The target is SdpR, a bacterial transcriptional repressor. Its site is a mostly helical surface that combines an exposed patch of aromatic and aliphatic side chains with a more polar edge.

Target sequence: MNEVFKALSDPTRRRILQLLGRGELTAGELSTHFDMSKPSMSHHFSVLKEADLVSSRREGQQIYYALNTTVLQDVMSRIWDLFGGPSEKGGGT

Starting minibinder, 84 residues: EKKLLGFLFPYPRKRNGKIAWIFGFGLEGEEPKFLPILAKSKEEIKEIIRRRLKEEGYSEEEFEELIKELFSEDFFEEYLKANQ

The predicted pose of the binder on its target:
Amino acid sequence: MNEVFKALSDPTRRRILQLLGRGELTAGELSTHFDMSKPSMSHHFSVLKEADLVSSRREGQQIYYALNTTVLQDVMSRIWDLFGGPSEKGGGT
Amino acid sequence: EKKLLGFLFPYPRKRNGKIAWIFGFGLEGEEPKFLPILAKSKEEIKEIIRRRLKEEGYSEEEFEELIKELFSEDFFEEYLKANQ
């Protein structure tokens, strides 16, 4: 839970996830959207990977990142179930 | 010195014309808290967040800074489109 919060509480990482929502991108392609150094971008990718919100694969000299949509939805569903106070959850009795 | 951090993430379900959201918040390095939100507008979401942050003891300045970040540019509208 803290890794997911850490990953999502940064506007750069939220934008990375937004860009990946349309399909996988290379580390290079993602980096063109930001004015920051290669080590800074690598840090952001690492935080997202530690939270399991993205996955990566190597193809040649390229690293591709993809959104883990199922993981993200499962985490949000668990949060909703734990902290959702509304009596309407589950349709009542 | 510790900054209030947060995120707002749409949950892909509609309920009675409202969209479900997860609001997570907390001070950097501390355990986060989460608030599920059902809302149909930006204004309703902001109002719900404002009340919860006030209950938690955060200042109006902290609320204003967080909201500005969460709704900067068209970030909010992109989330809405992705979950419709």

The binder lays its strands across target Phe5, Leu72, Met76, Ile79, Trp80 and Phe83, while two of its helices reach target Pro11, Arg14 and Gln18. All structures and outcomes described here come from computation, and none from measurement. Each variant carries substitutions in the binder and is compared with its parent, the best design up to that point; substitutions are carried forward only where stated.

The first variant has tryptophan in place of Leu5, which lies against target Phe5 and Ser9, and aspartate in place of Glu69, which touches target Pro11 and forms a salt bridge with target Arg14. For this pair, the predicted binding verdict is unfavorable. No reliable bound structure emerges. The indole may be too bulky, or the shorter acid may fall short of the arginine.

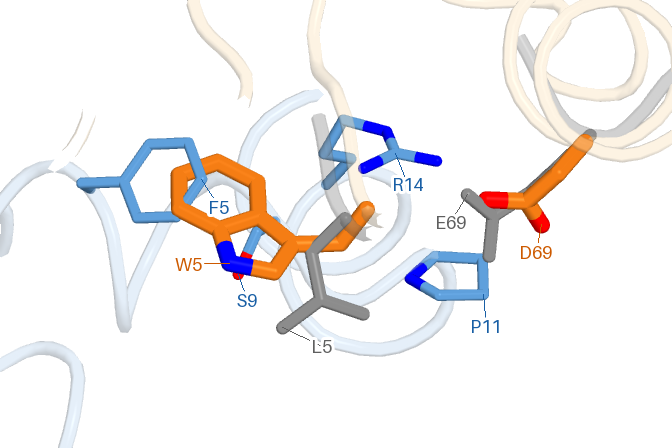
Tryptophan in place of Leu5 and aspartate in place of Glu69 are overlaid on the parent's pose, with old side chains gray, new ones orange, and target Phe5, Ser9, Pro11 and Arg14 blue. Only one of the repeated predictions is pictured each time, with dashes for its possible hydrogen bonds; a bond that most other predictions lack is treated as absent in the text.

Next come leucine in place of Phe9, lysine in place of Ile22 and leucine in place of Ile37. Phe9 contacts target Leu72 and Met76, Ile22 sits among target Met76, Ile79 and Trp80, and Ile37 only grazes that tryptophan. The change seems to hurt predicted binding severely, and the binder cannot be placed with confidence. Burying a lysine's charge among nonpolar groups is a plausible cause, though it is not tested alone.

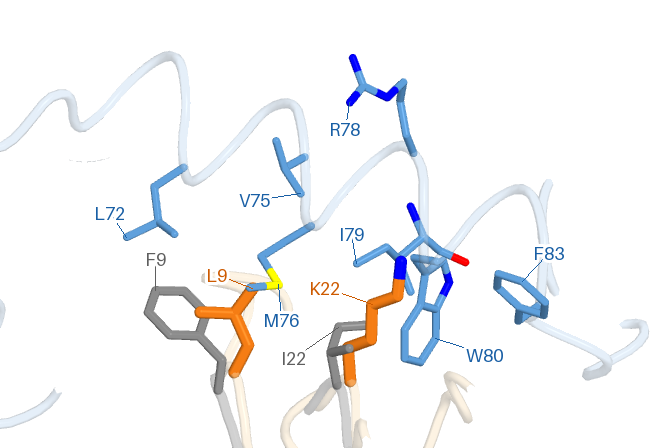
Lysine in place of Ile22 and leucine in place of Phe9 are overlaid on the parent's pose near target Leu72, Met76, Ile79 and Trp80.

Tyrosine in place of Phe25, a residue that just brushes target Phe5, produces about the same predicted binding as the parent. The new ring makes the same marginal contact, so its hydroxyl probably has little to offer the interface.

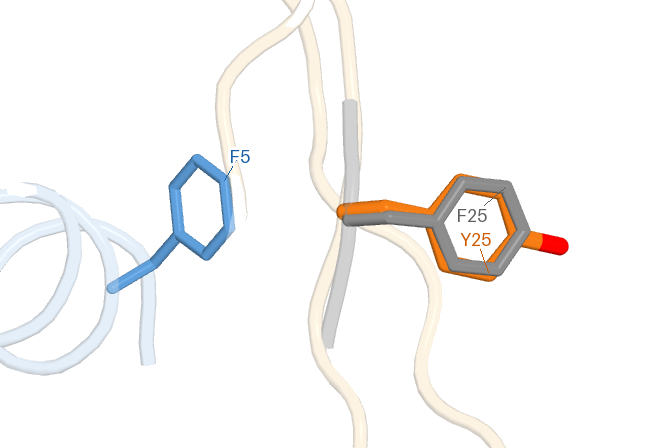
Tyrosine in place of Phe25 is shown beside target Phe5.

Another variant combines phenylalanine in place of Tyr11, glutamate in place of Leu27 and tryptophan in place of Phe34. Tyr11 rests on target Met76, Ser77 and Trp80 and hydrogen-bonds to the serine, Leu27 has no persistent contact, and Phe34 meets target Met1, Ile79 and Phe83. The computed verdict on binding is unfavorable. Phe11 loses the serine, Trp34 trades target Met1 for Phe5, and binder Leu5 leaves that phenylalanine. The missing hydrogen bond or crowding by the indole could contribute.

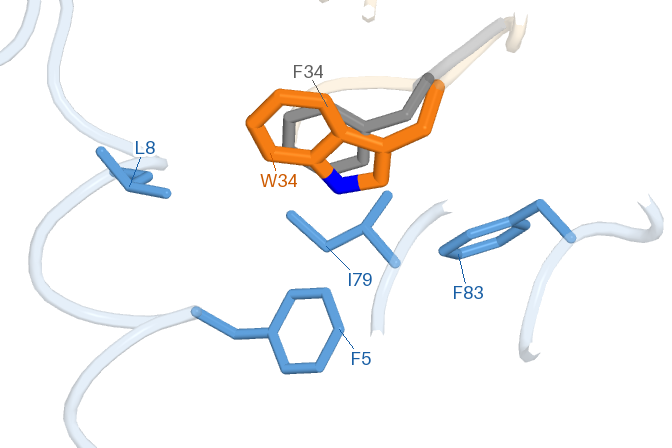
Tryptophan in place of Phe34 is shown with target Phe5, Leu8, Ile79 and Phe83, the parent overlaid on the variant's pose.

Tyrosine in place of Phe75, a helical residue lying against target Gln18, seems to do little to predicted binding. The tyrosine keeps that contact, suggesting that either ring serves at this polar edge.

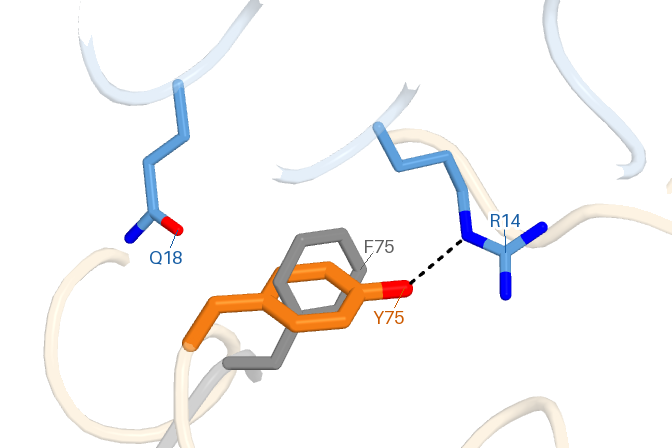
Tyrosine in place of Phe75 appears with target Arg14 and Gln18.

Tryptophan in place of Ile37 and arginine in place of Leu38 alter neighbors near target Trp80, which Ile37 skims and Leu38 presses against. Compared with the parent, they produce far looser predicted binding. With no dependable pose, the cause is uncertain: arginine may cover the target's indole poorly, or the added tryptophan may disturb the strand.

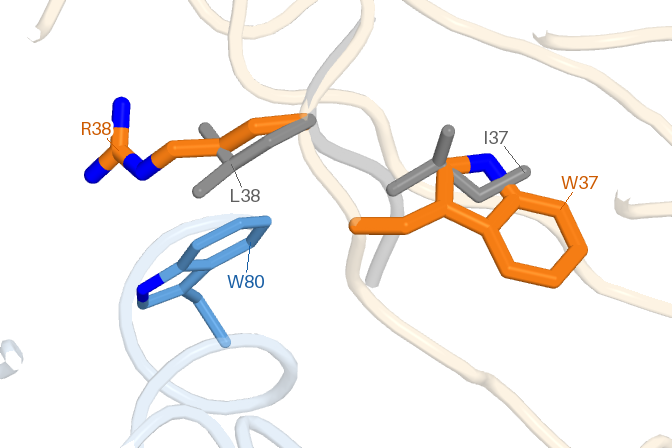
Arginine in place of Leu38 and tryptophan in place of Ile37 are overlaid on the parent's pose beside target Trp80.

Lysine in place of Leu5, which contacts target Phe5 and Ser9, is paired with tyrosine in place of Phe25, at the fringe of target Phe5. Here the modelled binding verdict is unfavorable. Lys5 scarcely reaches target Phe5, and binder Glu69 loses its salt bridge to target Arg14. Because Tyr25 alone is neutral, the lysine is the likely cause, presumably through lost hydrophobic packing.

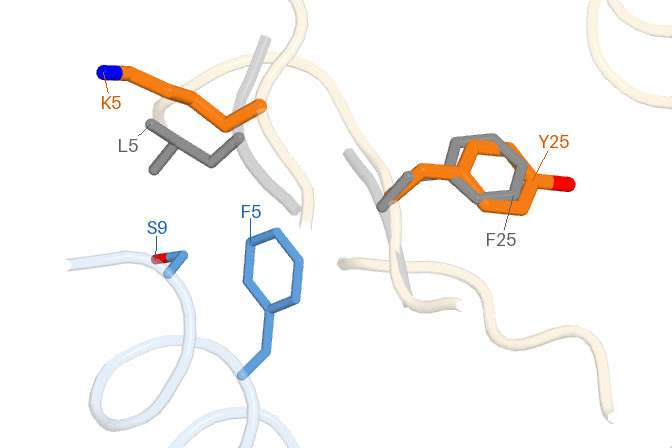
Lysine in place of Leu5 and tyrosine in place of Phe25 appear with target Phe5 and Ser9.

Alanine in place of Arg13 shortens a strand residue that has no lasting contact with the target. The change seems to help predicted binding, and this variant becomes the parent. Ala13 makes no steady contact either, and although binder Pro36 now reaches target Gly85, the contacts do not readily explain the gain.

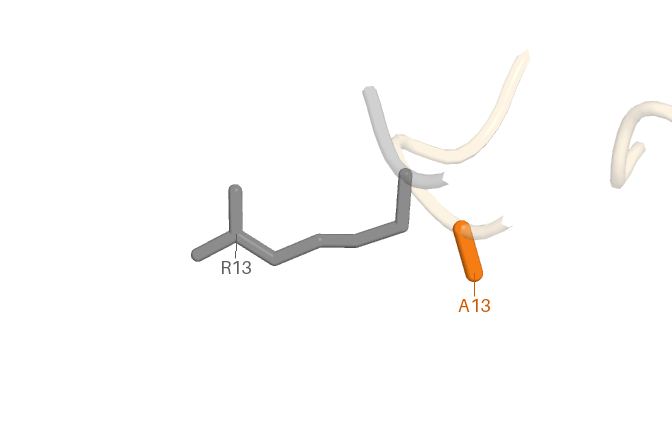
Alanine in place of Arg13 is shown with no target residue close enough to draw.

The following variant has alanine in place of Gly26, which grazes target Phe5, and tyrosine in place of Phe34, which contacts target Met1, Ile79 and Phe83. Relative to the parent, it gives looser predicted binding. Ala26 now lies against target Phe5 and Tyr34 keeps the old ring's partners, but binder Phe7 loses target Met76. A small shift of the sheet may offset the added contact.

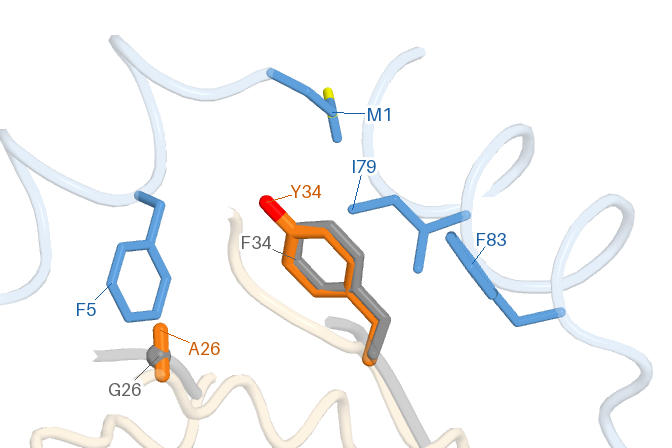
Tyrosine in place of Phe34 and alanine in place of Gly26 appear with target Met1, Phe5, Ile79 and Phe83.

For tyrosine in place of Phe25, which still only brushes target Phe5 in this parent, the predicted binding verdict is neutral. That contact stays slight, again suggesting a peripheral position, while binder Phe34 lets go of target Met1.

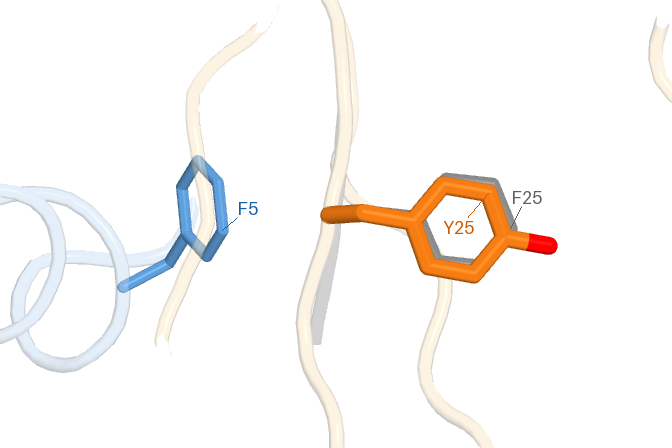
Tyrosine in place of Phe25 is drawn next to target Phe5.

Alanine in place of Gly26, near target Phe5, and tyrosine in place of Phe34, against target Met1, Ile79 and Phe83, now accompany asparagine in place of Glu69, which in this parent contacts only target Pro11. The combination seems to leave predicted binding about unchanged. Ala26 and Tyr34 pack as before, Asn69 adds a backbone hydrogen bond to target Arg14, and binder Glu73 gains a salt bridge with target Arg15. Since the other two substitutions are unfavorable as a pair, the asparagine appears to compensate.

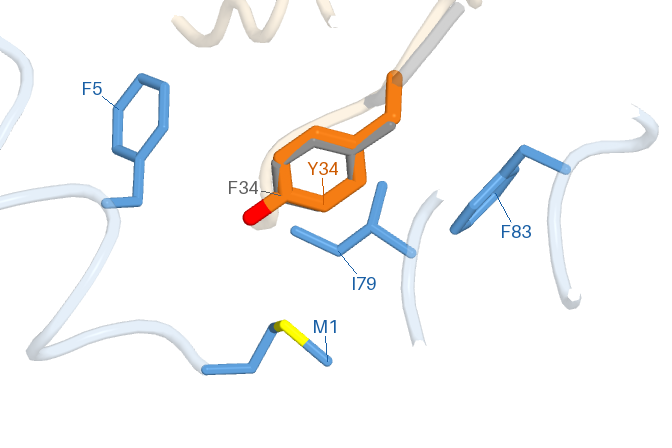
Tyrosine in place of Phe34 is shown among target Met1, Phe5, Ile79 and Phe83.

Tyrosine in place of Lys14, which lacks a steady target contact, comes with isoleucine in place of Gly24, which lightly touches target Phe5. Against the parent, these produce much looser predicted binding and no trustworthy pose. A branched side chain may not fit where glycine lets the sheet approach the target, although the tyrosine could also be responsible.

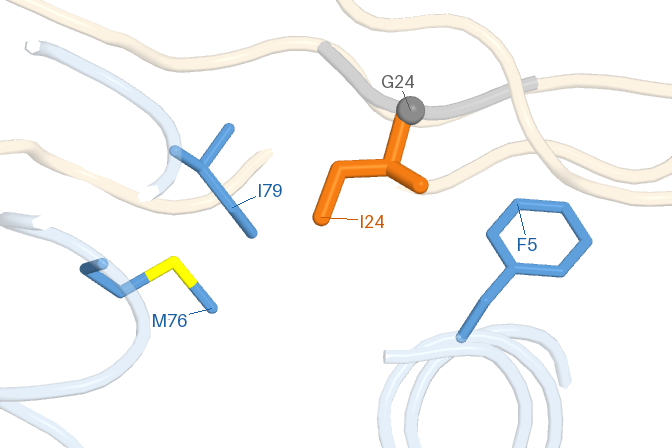
Isoleucine in place of Gly24 is overlaid on the parent's pose near target Phe5, Met76 and Ile79.

Tryptophan in place of Leu5, the neighbor of target Phe5 and Ser9, is next combined with tyrosine in place of Ile22, which nestles among target Met76, Ile79 and Trp80. The computed binding verdict is strongly unfavorable, and the complex is not modelled with confidence. Both substitutions put large rings at packed aliphatic positions, so crowding is a reasonable inference.

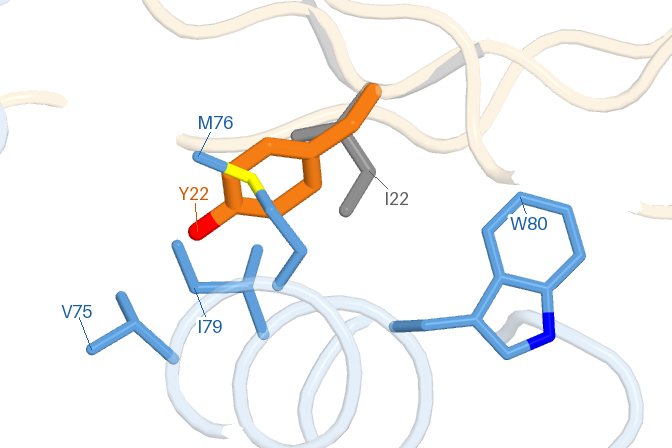
Tyrosine in place of Ile22 is overlaid on the parent's pose with target Val75, Met76, Ile79 and Trp80.

Leucine in place of Phe34 alters the residue spanning target Met1, Ile79 and Phe83. This single change seems to hurt predicted binding greatly, leaving no reliable pose. Hydrophobicity alone appears insufficient here, and the reach and flat face of an aromatic ring are probably needed.

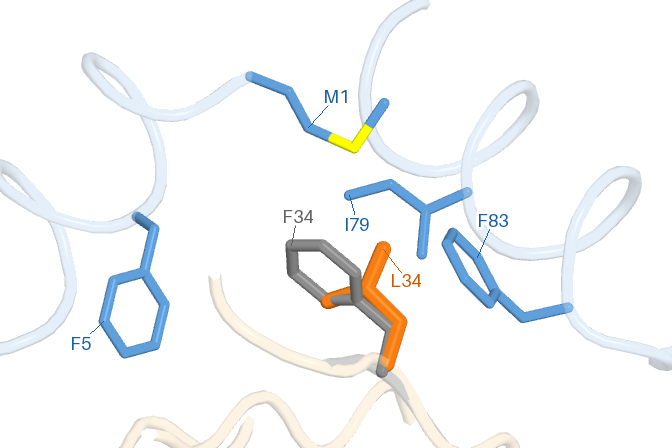
Leucine in place of Phe34 is overlaid on the parent's pose with target Met1, Phe5, Ile79 and Phe83.

A further variant carries phenylalanine in place of Trp21, asparagine in place of Glu69 and aspartate in place of Glu73. Trp21 skims target Trp80, Glu69 rests on target Pro11, and Glu73 brushes target Pro11, Arg15 and Gln18. Compared with the parent, the set produces tighter predicted binding and is carried forward. Asn69 keeps the proline contact and forms hydrogen bonds to target Arg14, including through backbone, while Phe21 and Asp73 remain marginal. These bonds may explain the gain, but no substitution is isolated.

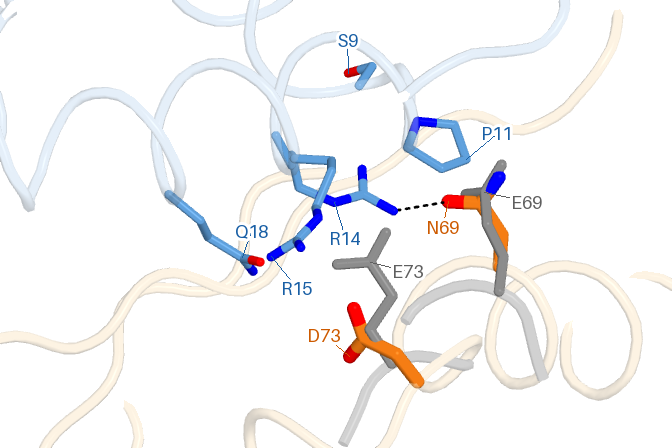
Asparagine in place of Glu69 and aspartate in place of Glu73 appear with target Pro11, Arg14, Arg15 and Gln18.

Methionine in place of Phe9, now touching target Leu8, Leu72 and Met76, is paired with tyrosine in place of Phe34, which meets target Met1, Ile79 and Phe83. The predicted binding verdict is favorable, and both enter the parent. Each keeps its partners, so the contacts do not explain the result. Flexible methionine may fit the patch better, alone or together with Tyr34, whose earlier combinations bring no gain.

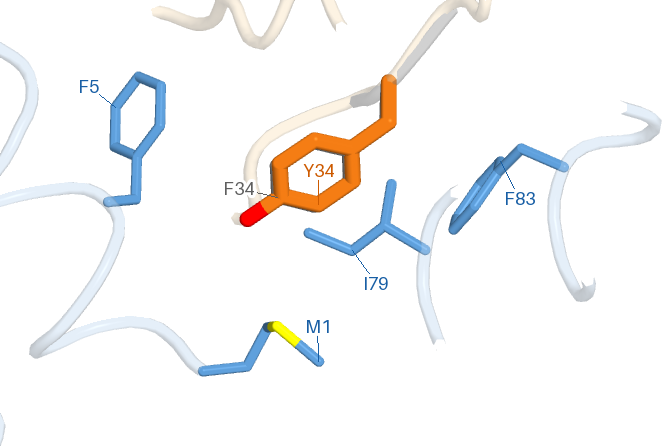
Tyrosine in place of Phe34 is drawn against target Met1, Phe5, Ile79 and Phe83.

Threonine in place of Asp73, a loop residue in slight contact with target Gln18, seems to hurt predicted binding. Thr73 grazes target Pro11 instead. Such faint contacts explain little, but losing a negative charge near target Arg14 and Arg15, or altering the loop's shape, may matter.

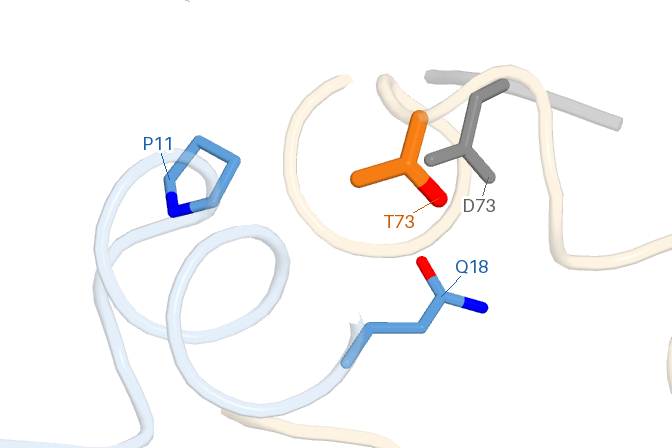
Threonine in place of Asp73 appears with target Pro11 and Gln18.

Alanine in place of Gly26, at the edge of target Phe5, is combined with phenylalanine in place of Leu38, which contacts target Trp80 and Pro86. Relative to the parent, the pair produces tighter predicted binding and is kept. Ala26 settles against target Phe5, Phe38 retains only target Trp80, and binder Glu31 gains a hydrogen bond to target Asn2. Binder Met9 loses target Leu8, and contacts with target Gly85 and Pro86 lapse. Aromatic packing on the tryptophan and a gap-filling methyl group may outweigh these losses.

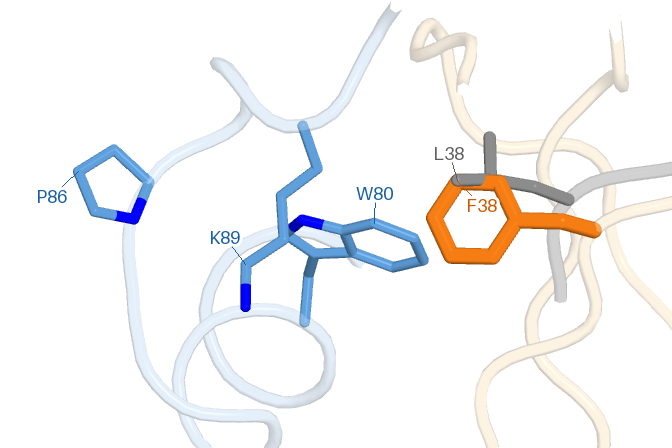
Phenylalanine in place of Leu38 is shown with target Trp80, Pro86 and Lys89.

This variant is the best overall, with a confidently modelled interface and far better predicted binding than the start. It carries Met9, Ala13, Phe21, Ala26, Tyr34, Phe38, Asn69 and Asp73.

Final sequence: EKKLLGFLMPYPAKRNGKIAFIFGFALEGEEPKYLPIFAKSKEEIKEIIRRRLKEEGYSEEEFEELIKNLFSDDFFEEYLKANQ

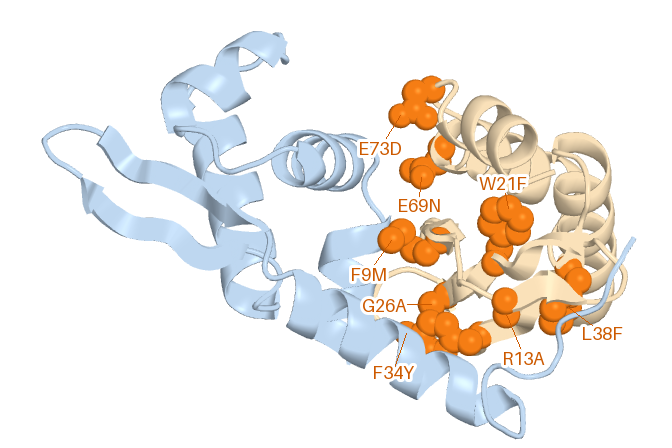
The whole final complex is shown with the target pale blue, the binder pale orange and side chains that differ from the start as orange spheres.

Against SdpR, the predictions favor a closely fitted hydrophobic sheet. Binder Leu5, Phe7, Ala26 and Pro32 surround target Phe5, while binder Met9, Tyr11, Ala20, Ile22, Tyr34, Pro36 and Phe38 cover the target helix from Leu72 to Phe83. The clearest preferences in the binder are for phenylalanine or tyrosine over leucine at position 34, and for leucine over lysine at 5. Combined substitutions also support methionine at 9, phenylalanine at 38 and, depending on context, alanine at 26. At the polar edge, the predictions favor asparagine at 69, bonding to target Arg14, and aspartate over threonine at 73. Away from the contacts they prefer alanine to arginine at 13, while positions 25 and 75 accept phenylalanine or tyrosine. With less certainty about individual causes, they argue against positive charge at 22 or 38 and against added bulk at 5, 22, 24 or 37.